# Minibinder mutants against a Photobacterium ABC transporter protein

The target is an ABC transporter domain-containing protein from Photobacterium, possibly just one domain of it.

Target sequence: MPANIYPSSSRYLIFNELRSGFEASSVPPLSVTLQVGQHLAISGVSGCGKSSLLQVIAGLKAPQSGEVLYNDQPIGESALHFWRQQICYFPQQAVMGGECVRDVLHLPWRLKAITHLPLPDEQACLSALRKAGIDVLLEKTIASLSGGEKQRVAIARGLLMQREIWLMDEPTSALDPVGRDHIIQLIEESSLICISVSHDPVWLTSATHVHTMSLSKDECNV

Starting binder sequence: MSIYDEFFDALINAKKKIKSSGYDEDESKKLRKKLFKKLVKFLIKNPKVLKSLINEDKDYSKDELEYLAKNTVLTLFFIMPVDIEPD

Modelled complex:
């Protein structure tokens, strides 16, 4: 049976010689191509500029140099609005924004941020929670959850938003090893592009690409 | 609940004003920057709201409050991106 047309193009993200301006001079600029299912982890010691580079990728700071391209489209100032709509952002300190689990999961719809998807029903919410590794009632109060449980609820919220790009700032800081391994597996099984900043060696080993920003002691003493 | 209501209503109203303004992208960018600064300042001045949004009950220094307030507003902007589309 003849196949006249092949699907062209996957979704991909290119960083081309990207610098935030807060890197040590010895750190090479970020150059990498990421396809769906791939994970770039940015590693380094505290204060090396990891979060600043993540903020440049998010479009919250202008790069010092280089560029970001999404599906061959440069992400300049005129495209930042579009770009941010592709991103699910996970800060180190999870933002809840509700008193019970249901309210936290529904927050994007309360804020009228998601217009192309219906408000998730109870089964969708419970499915997202299970994927995030947490089994709780939707009426459970947020105040009764541990920091790791709050982070998993935030991840379930991200799953419900169905965005293609995940930006994660120190995603394992509140998780035990079991919770960390679960999120690693979730990302590996998901059809998304992940960019993270981390110093956790197990997390870094799980990434498909690592960009190292740390200086050795010897490099710092030149 | 009511601790969030005024803050979230302000976010929704700001989104409506930017969407309905009919301004070009440069003016919309200025409005979004102004909104970002106002919301961060609001959370720094109202740490009870900030603590409720992150669900943490700790004492924070002034620098910590500024850091947390900025990250909270950024997260909310990704949850509620302000859309202005030319028609």
């Amino acid at each position: 049976m003849p196949a006249n047309i092949y699907p062209s193009s996957s979704r991909y993200l290119i960083f081309n010689e990207l610098r935030s301006g807060f890197e040590a001079s010895s750190v090479p600029p970020l150059s990498v191509t990421l396809q769906v299912g791939q994970h770039l982890a940015i590693s380094g010691v505290s204060g090396c500029g990891k979060s600043s580079l993540l903020q440049v990728i998010a479009g919250l700071k202008a790069p010092q140099s280089g560029e970001v391209l999404y599906n061959d489209q440069p992400i300049g100032e005129s495209a930042l609005h579009f770009w941010r709509q592709q991103i699910c952002y996970f800060p180190q300190q999870a933002v809840m924004g509700g008193e019970c689990v249901r309210d936290v999961l529904h927050l994007p719809w309360r804020l009228k941020a998601i217009t192309h998807l219906p408000l998730p029903d109870e089964q969708a919410c419970l499915s997202a929670l299970r994927k995030a590794g947490i089994d709780v009632l939707l009426e459970k109060t947020i105040a009764s959850l541990s920091g790791g449980e709050k982070q998993r609820v935030a991840i379930a919220r991200g799953l419900l938003m169905q965005r293609e790009i995940w930006l994660m700032d120190e995603p394992t800081s509140a998780l035990d090893p079991v919770g960390r391994d679960h999120i690693i597996q979730l990302i590996e099984e998901s059809s998304l592009i992940c960019i993270s900043v981390s110093h956790d060696p197990v997390w870094l080993t799980s990434a498909t690409h690592v960009h190292t920003m740390s200086l050795s002691k010897d490099e710092c003493n030149v | 609940m009511s601790i969030y209501d005024e803050f979230f209503d302000a976010l929704i109203n700001a989104k409506k004003k930017i969407k309905s303004s009919g301004y070009d992208e440069d003016e919309s960018k200025k409005l979004r920057k102004k909104l970002f600064k106002k919301l961060v300042k609001f959370l720094i001045k109202n740490p009870k709201v900030l603590k409720s949004l992150i669900n943490e009950d700790k004492d924070y220094s002034k620098d910590e409050l500024e850091y947390l307030a900025k990250n909270t507003v950024l997260t909310l902007f990704f949850i509620m991106p302000v859309d202005i589309e030319p028609d």

Nothing here has been measured: every structure and every effect on binding is a computed prediction.

## 1. Could F78L+M80W give the binder a tighter hold on the target?

No, the predicted hold is looser. Binder Phe78, in helix 4, rests against target Ala58, Leu60, Arg84, Ile87 and Tyr89, and the smaller leucine loses Ala58 and Ile87. In the following loop, Trp80 meets target Leu111 and Ala113 just as methionine does. An underfilled site at 78 is a plausible cause, though the replacements are not tested apart.

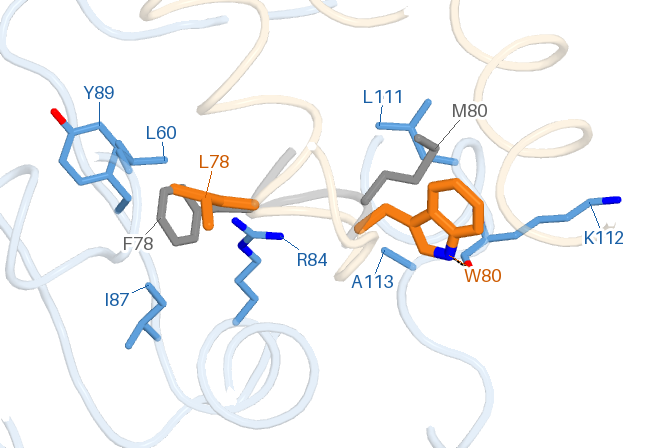
F78L+M80W, with old side chains in grey, new ones in orange and target residues, including Leu60, Tyr89 and Leu111, in blue. Here and below, any dashes link polar atoms that lie close in one sampled model; the description keeps to bonds found in a majority of the models.

## 2. Should I worry that I12L+L68N might wreck binding?

No, predicted binding is about the same. In helix 1, Leu12 preserves isoleucine's hydrophobic contact with target Leu111. In helix 4, Asn68 only grazes target Gln93, which leucine leans against, while binder Lys15 and Ile79 pick up contacts elsewhere. With no net gain, the starting design remains the running best.

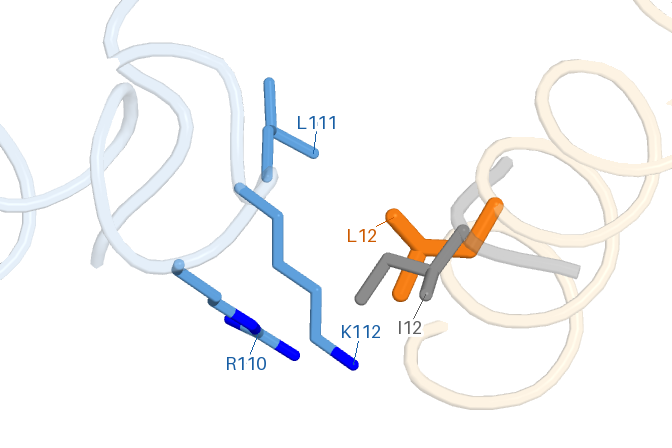
I12L beside target Arg110, Leu111 and Lys112.

## 3. Does T72R favour binding or disfavour it?

The prediction strongly disfavours it. Binder Thr72, in helix 4, sits against target Val95, and with arginine there the model cannot place the binder reliably. A long, charged side chain probably does not fit against this small hydrophobic partner.

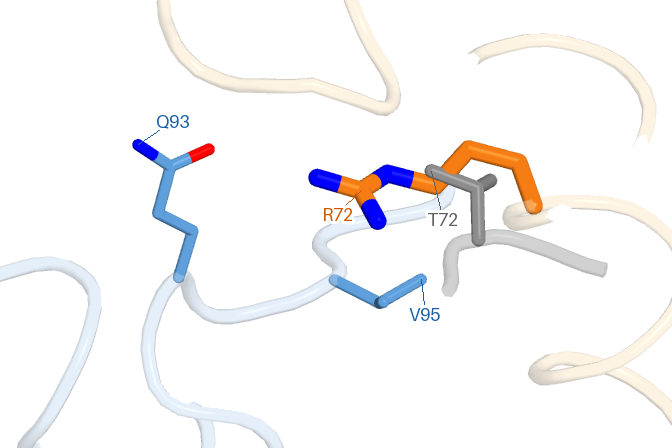
T72R near target Gln93 and Val95.

## 4. Does I54L+N55L undermine what the running best already does well?

Yes, predicted binding weakens. Leu54, in helix 3, makes fuller contact with target Gln93 and Val95 than isoleucine does. Next door, Leu55 keeps the loop against target Met96, Ile142 and Lys150, but cannot make asparagine's side-chain hydrogen bond to Lys150. Binder Leu53 also loses its backbone bond to target Gly97. The added packing may not repay these losses.

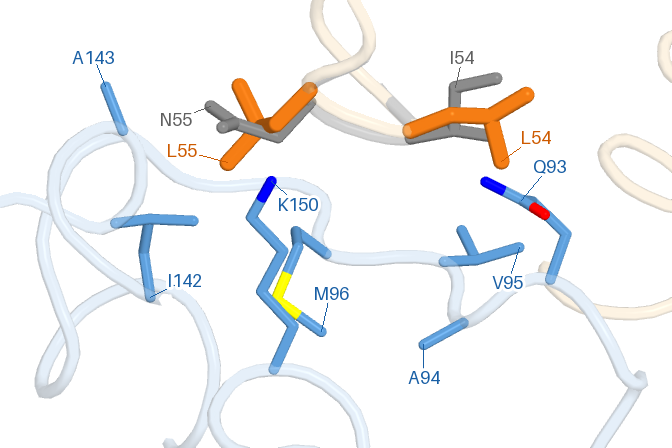
I54L+N55L among target Gln93, Val95, Met96, Ile142 and Lys150.

## 5. Could L11I tighten the binder's grip?

No, the modelled grip stays similar, and the replacement is not kept. Neither side chain at this helix 1 position touches the target consistently, which may be why exchanging one hydrophobic isomer for another matters little.

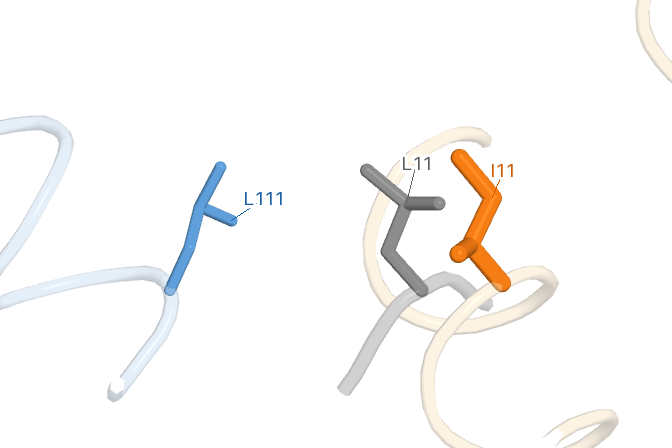
L11I with target Leu111.

## 6. Is there reason to fear that K19D+N71Q will spoil binding?

No, it should enhance binding greatly, according to the prediction. Binder Asn71, in helix 4, hardly reaches target Tyr89, whereas glutamine, one carbon longer, hydrogen-bonds to it. Position 19, in helix 1, has no lasting target contact before or after. Salt bridges also appear from binder Asp9 to target Arg110 and from binder Glu56 to target Lys150.

Glutamine's reach is an appealing explanation, but the charge reversal at 19 may contribute too. Both replacements are carried forward in the new running best.

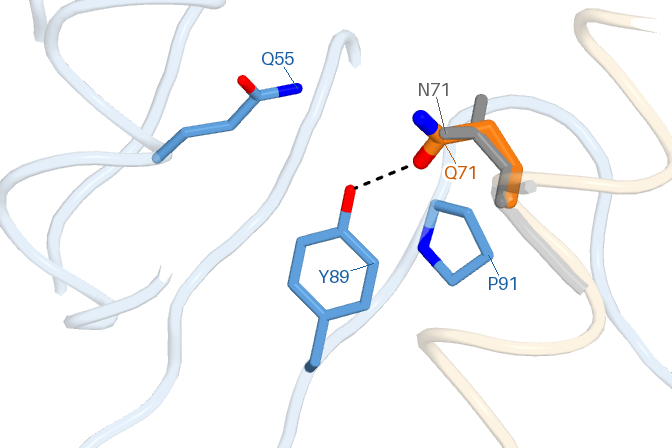
N71Q with target Gln55, Tyr89 and Pro91.

## 7. Is S61D+P81G favourable or unfavourable for binding?

It is predicted to be unfavourable. Binder Pro81, in the loop after helix 4, lies against target Arg84 and Gln85, while glycine only brushes this area and may make the loop floppier. Loop position 61 stays clear of the target either way. Binder Tyr4 also loses its seat on target Gly97, Gly98 and Glu99.

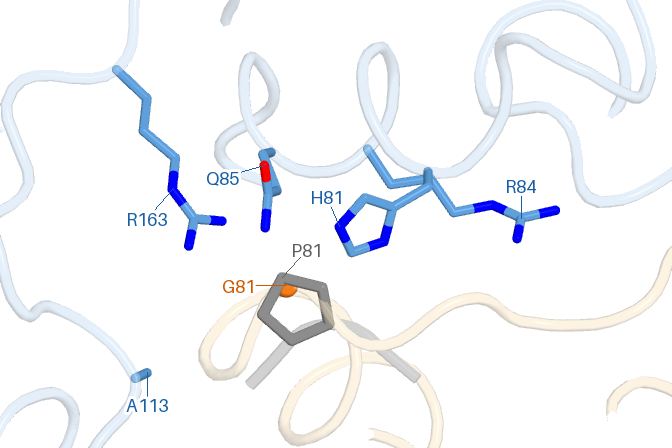
P81G near target His81, Arg84 and Gln85.

## 8. Does L11H+F78A erode the strengths of the running best?

Yes, severely: the prediction no longer settles on a trustworthy complex. Alanine removes the binder ring that lies against target Leu60, Ile87 and Tyr89, while histidine puts a polar group in helix 1, where leucine skims target Leu111. Losing the ring is the likelier cause, in line with mutant 1, but His11 could also disturb the fold.

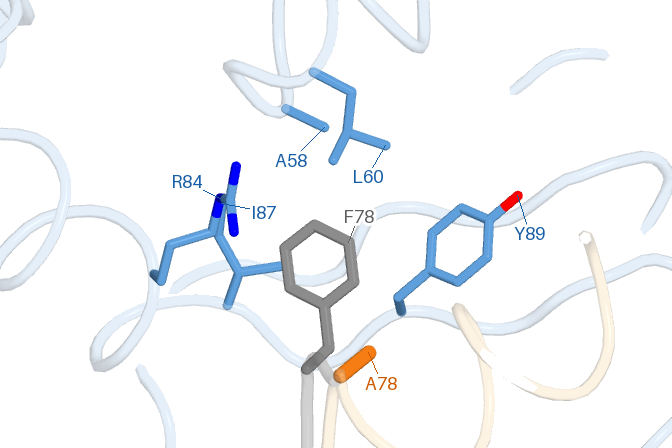
F78A laid onto the earlier design's pose, with target Ala58, Leu60, Arg84, Ile87 and Tyr89.

## 9. Could E56F+E85Y make the binder hold on more firmly?

No, the computed hold is much looser. Binder loop residue Glu56 hydrogen-bonds to target Gln93 and forms a salt bridge with Lys150. Phenylalanine can do neither and finds no stable contact. In the binder's tail, Tyr85 gains only a glancing touch on target Glu77 and Arg84. The loss probably reflects giving up well-matched polar interactions for little in return.

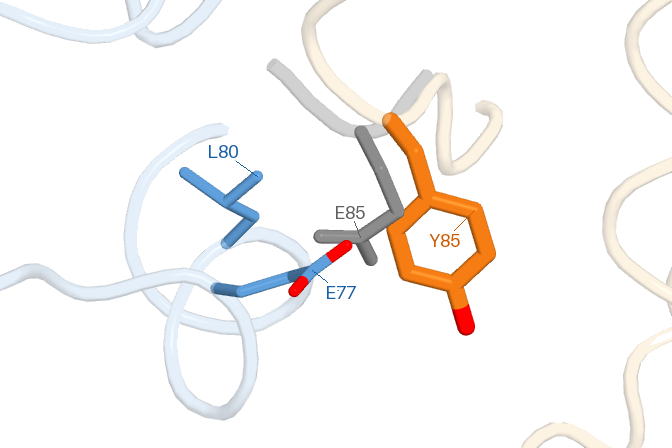
E85Y near target Glu77 and Leu80.

## 10. Should I be concerned that K29R+N55I might damage binding?

Yes, binding is predicted to worsen sharply. Binder Lys29, in helix 2, forms a salt bridge with target Glu77, which arginine scarcely touches despite its matching charge. Ile55 meets target Ala94 and Lys150, but loses asparagine's hydrogen bonds and its contacts with Met96 and Ile142. Binder Glu56 also lets go of Lys150. Either replacement could be responsible.

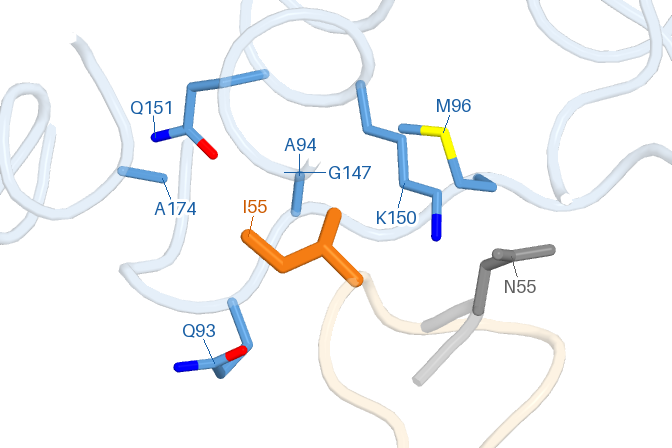
N55I, with the old binder laid onto the new pose, near target Ala94, Met96 and Lys150.

## 11. Does I79W+E85Q help binding or hinder it?

It hinders modelled binding badly. Binder Ile79, in helix 4, nestles against target Pro108, Leu111 and Met161. Tryptophan keeps these and adds Leu107 and Arg157, while Gln85 in the tail gains target Leu80. Yet the salt bridges from binder Asp9 and Glu56 disappear. The bulky ring may push the binder out of position, so touching more residues need not mean a better fit.

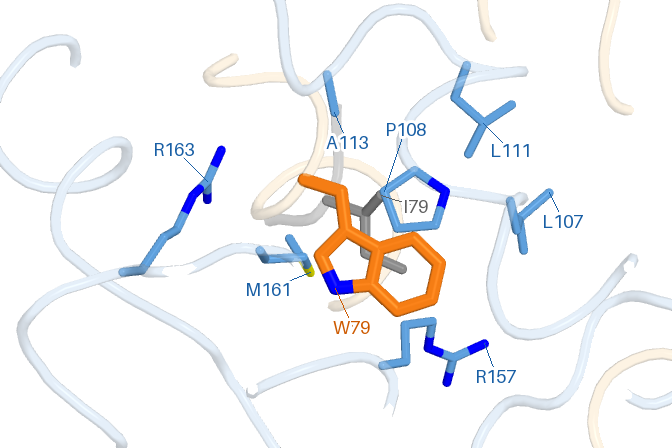
I79W among target Leu107, Pro108, Leu111, Arg157 and Met161.

## 12. Does F8N+I12L undercut the running best?

Yes, heavily, and no dependable binding arrangement is predicted. Binder Phe8, in helix 1, covers target Gly97, Leu107, Arg110 and Leu111, with Ile12 also on Leu111. Small, polar asparagine is a poor match for this largely hydrophobic patch. Since I12L is tolerated in mutant 2, suspicion falls on F8N.

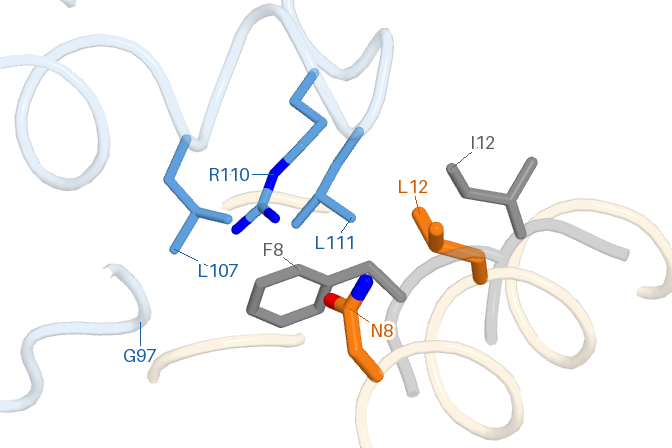
F8N+I12L facing target Gly97, Leu107, Arg110 and Leu111.

## 13. Could N55D+Y67L strengthen the binder's hold?

No, the expected hold is far weaker. Binder Asp55 gains a salt bridge to target Lys150 but loses contact with Met96. In helix 4, Leu67 gives up tyrosine's faint touch on target Asp169, and binder Gln71 loses its hydrogen bond to target Tyr89. The blame cannot be divided, but the new charge pair does not rescue this mutant.

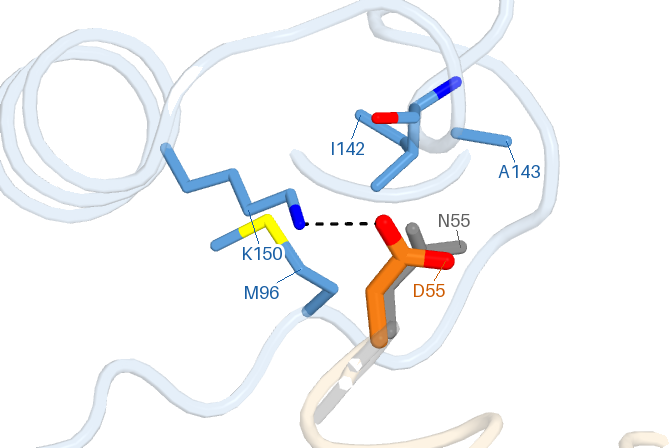
N55D with target Met96, Ile142, Ala143 and Lys150.

## 14. Need I worry about D57N harming binding?

Yes, predicted binding declines. This binder loop position has no persistent target contact as either aspartate or asparagine. Binder Tyr4 slips off target Gly97, Gly98 and Glu99, but the contacts do not reveal why removing this charge has that effect.

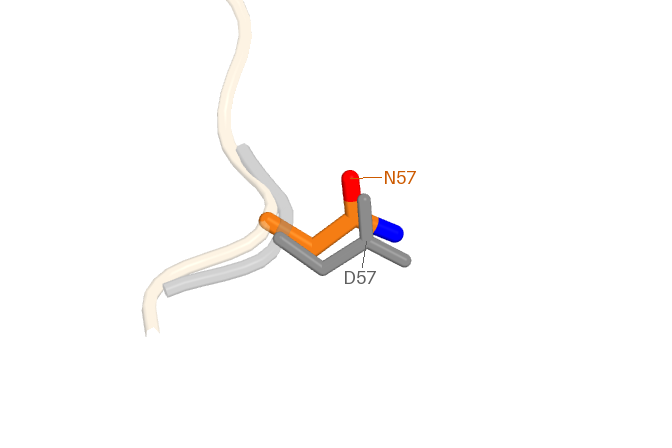
D57N, with no target residue close enough to be drawn.

## 15. Does E25I work for binding or against it?

Against it, the model predicts. Binder Glu25, in helix 2, has no regular partner on the target. Isoleucine gains a contact with target Glu77, but binder Tyr4 again loses its contacts. A hydrocarbon side chain probably earns little beside a charged one.

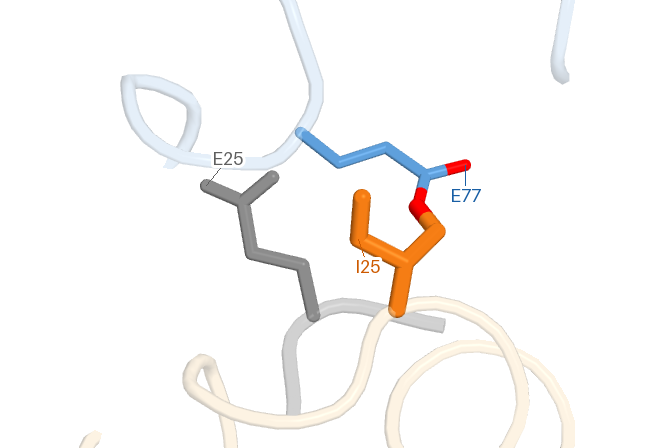
E25I near target Glu77, with the old binder laid onto the new pose.

## 16. Does F8M compromise what the running best does well?

Yes, the predicted loss is large. Of binder Phe8's partners on the target, methionine keeps only Leu111, losing Gly97, Leu107 and Arg110. Binder Tyr4 comes away, and binder Asp19 now reaches target His81 and Arg84, suggesting a shifted pose. As a lone replacement, this shows that hydrophobicity is not enough here; the broad, rigid ring appears to matter.

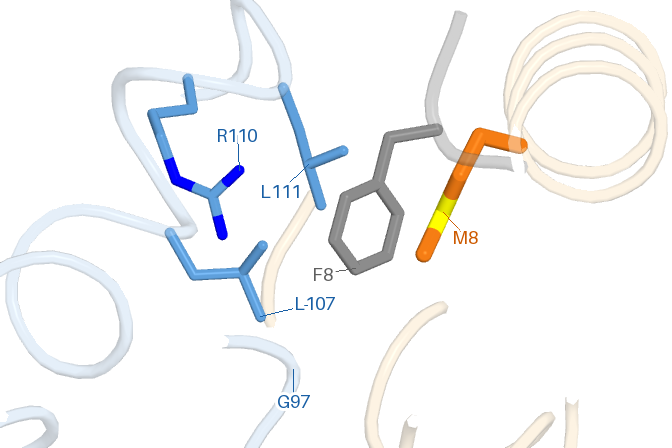
F8M facing target Gly97, Leu107, Arg110 and Leu111.

## 17. Could D24S give the binder a tighter hold?

Yes, a tighter hold is predicted, and this mutant becomes the running best. Neither aspartate nor serine at this binder loop position keeps in touch with the target. Binder Ile84 newly settles against target Leu60, but the contacts do not explain how, so the benefit is presumably indirect.

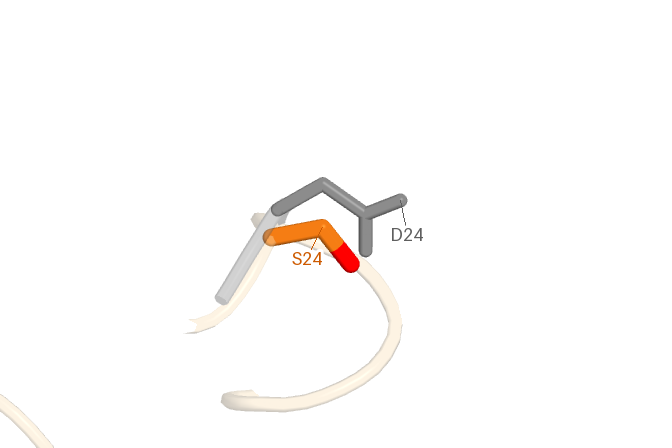
D24S, with no target residue near enough to be shown.

## Which design comes out best?

The best overall carries K19D+D24S+N71Q. It is predicted to bind far better than the starting design, with a confidently modelled interface.

Final binder sequence: MSIYDEFFDALINAKKKIDSSGYSEDESKKLRKKLFKKLVKFLIKNPKVLKSLINEDKDYSKDELEYLAKQTVLTLFFIMPVDIEPD

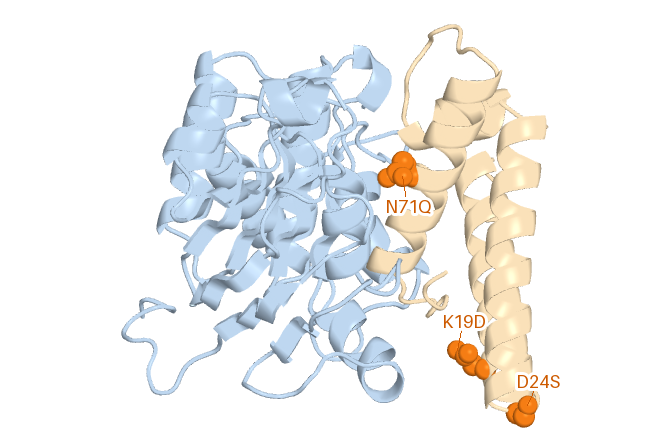
The whole final complex, with the target in pale blue, the binder in pale orange and the side chains of K19D+D24S+N71Q as orange spheres.

## What does this target want from a binder?

The predictions favour well-fitted hydrophobic side chains. The clearest cases are binder Phe8 on the target's Leu107 and Leu111 patch, and compact Thr72 against target Val95. Mutants with paired replacements also point to keeping Phe78 against target Leu60, Ile87 and Tyr89, moderately sized Ile79 against Pro108 and Met161, and Pro81 beside Gln85. Binder Tyr4 loses its contacts around target Gly97 in many weaker mutants, but also in a neutral one, so its importance is uncertain.

Around these, the predictions favour polar side chains with the right reach: binder Gln71 to target Tyr89, neutral Asn55 to Lys150, and Glu56 to Gln93 and Lys150. Binder Asp5 and Asp9 pair with target Arg110, and binder Lys29 with target Glu77. Away from the interface, the best design keeps Asp19, Ser24, Glu25 and Asp57.

The predictions argue against removing the rings at binder positions 8 and 78, adding bulk at 72 or 79, and replacing the polar residues at 55 and 56 with hydrophobic ones. An extra contact is favoured only when the rest of the interface holds together.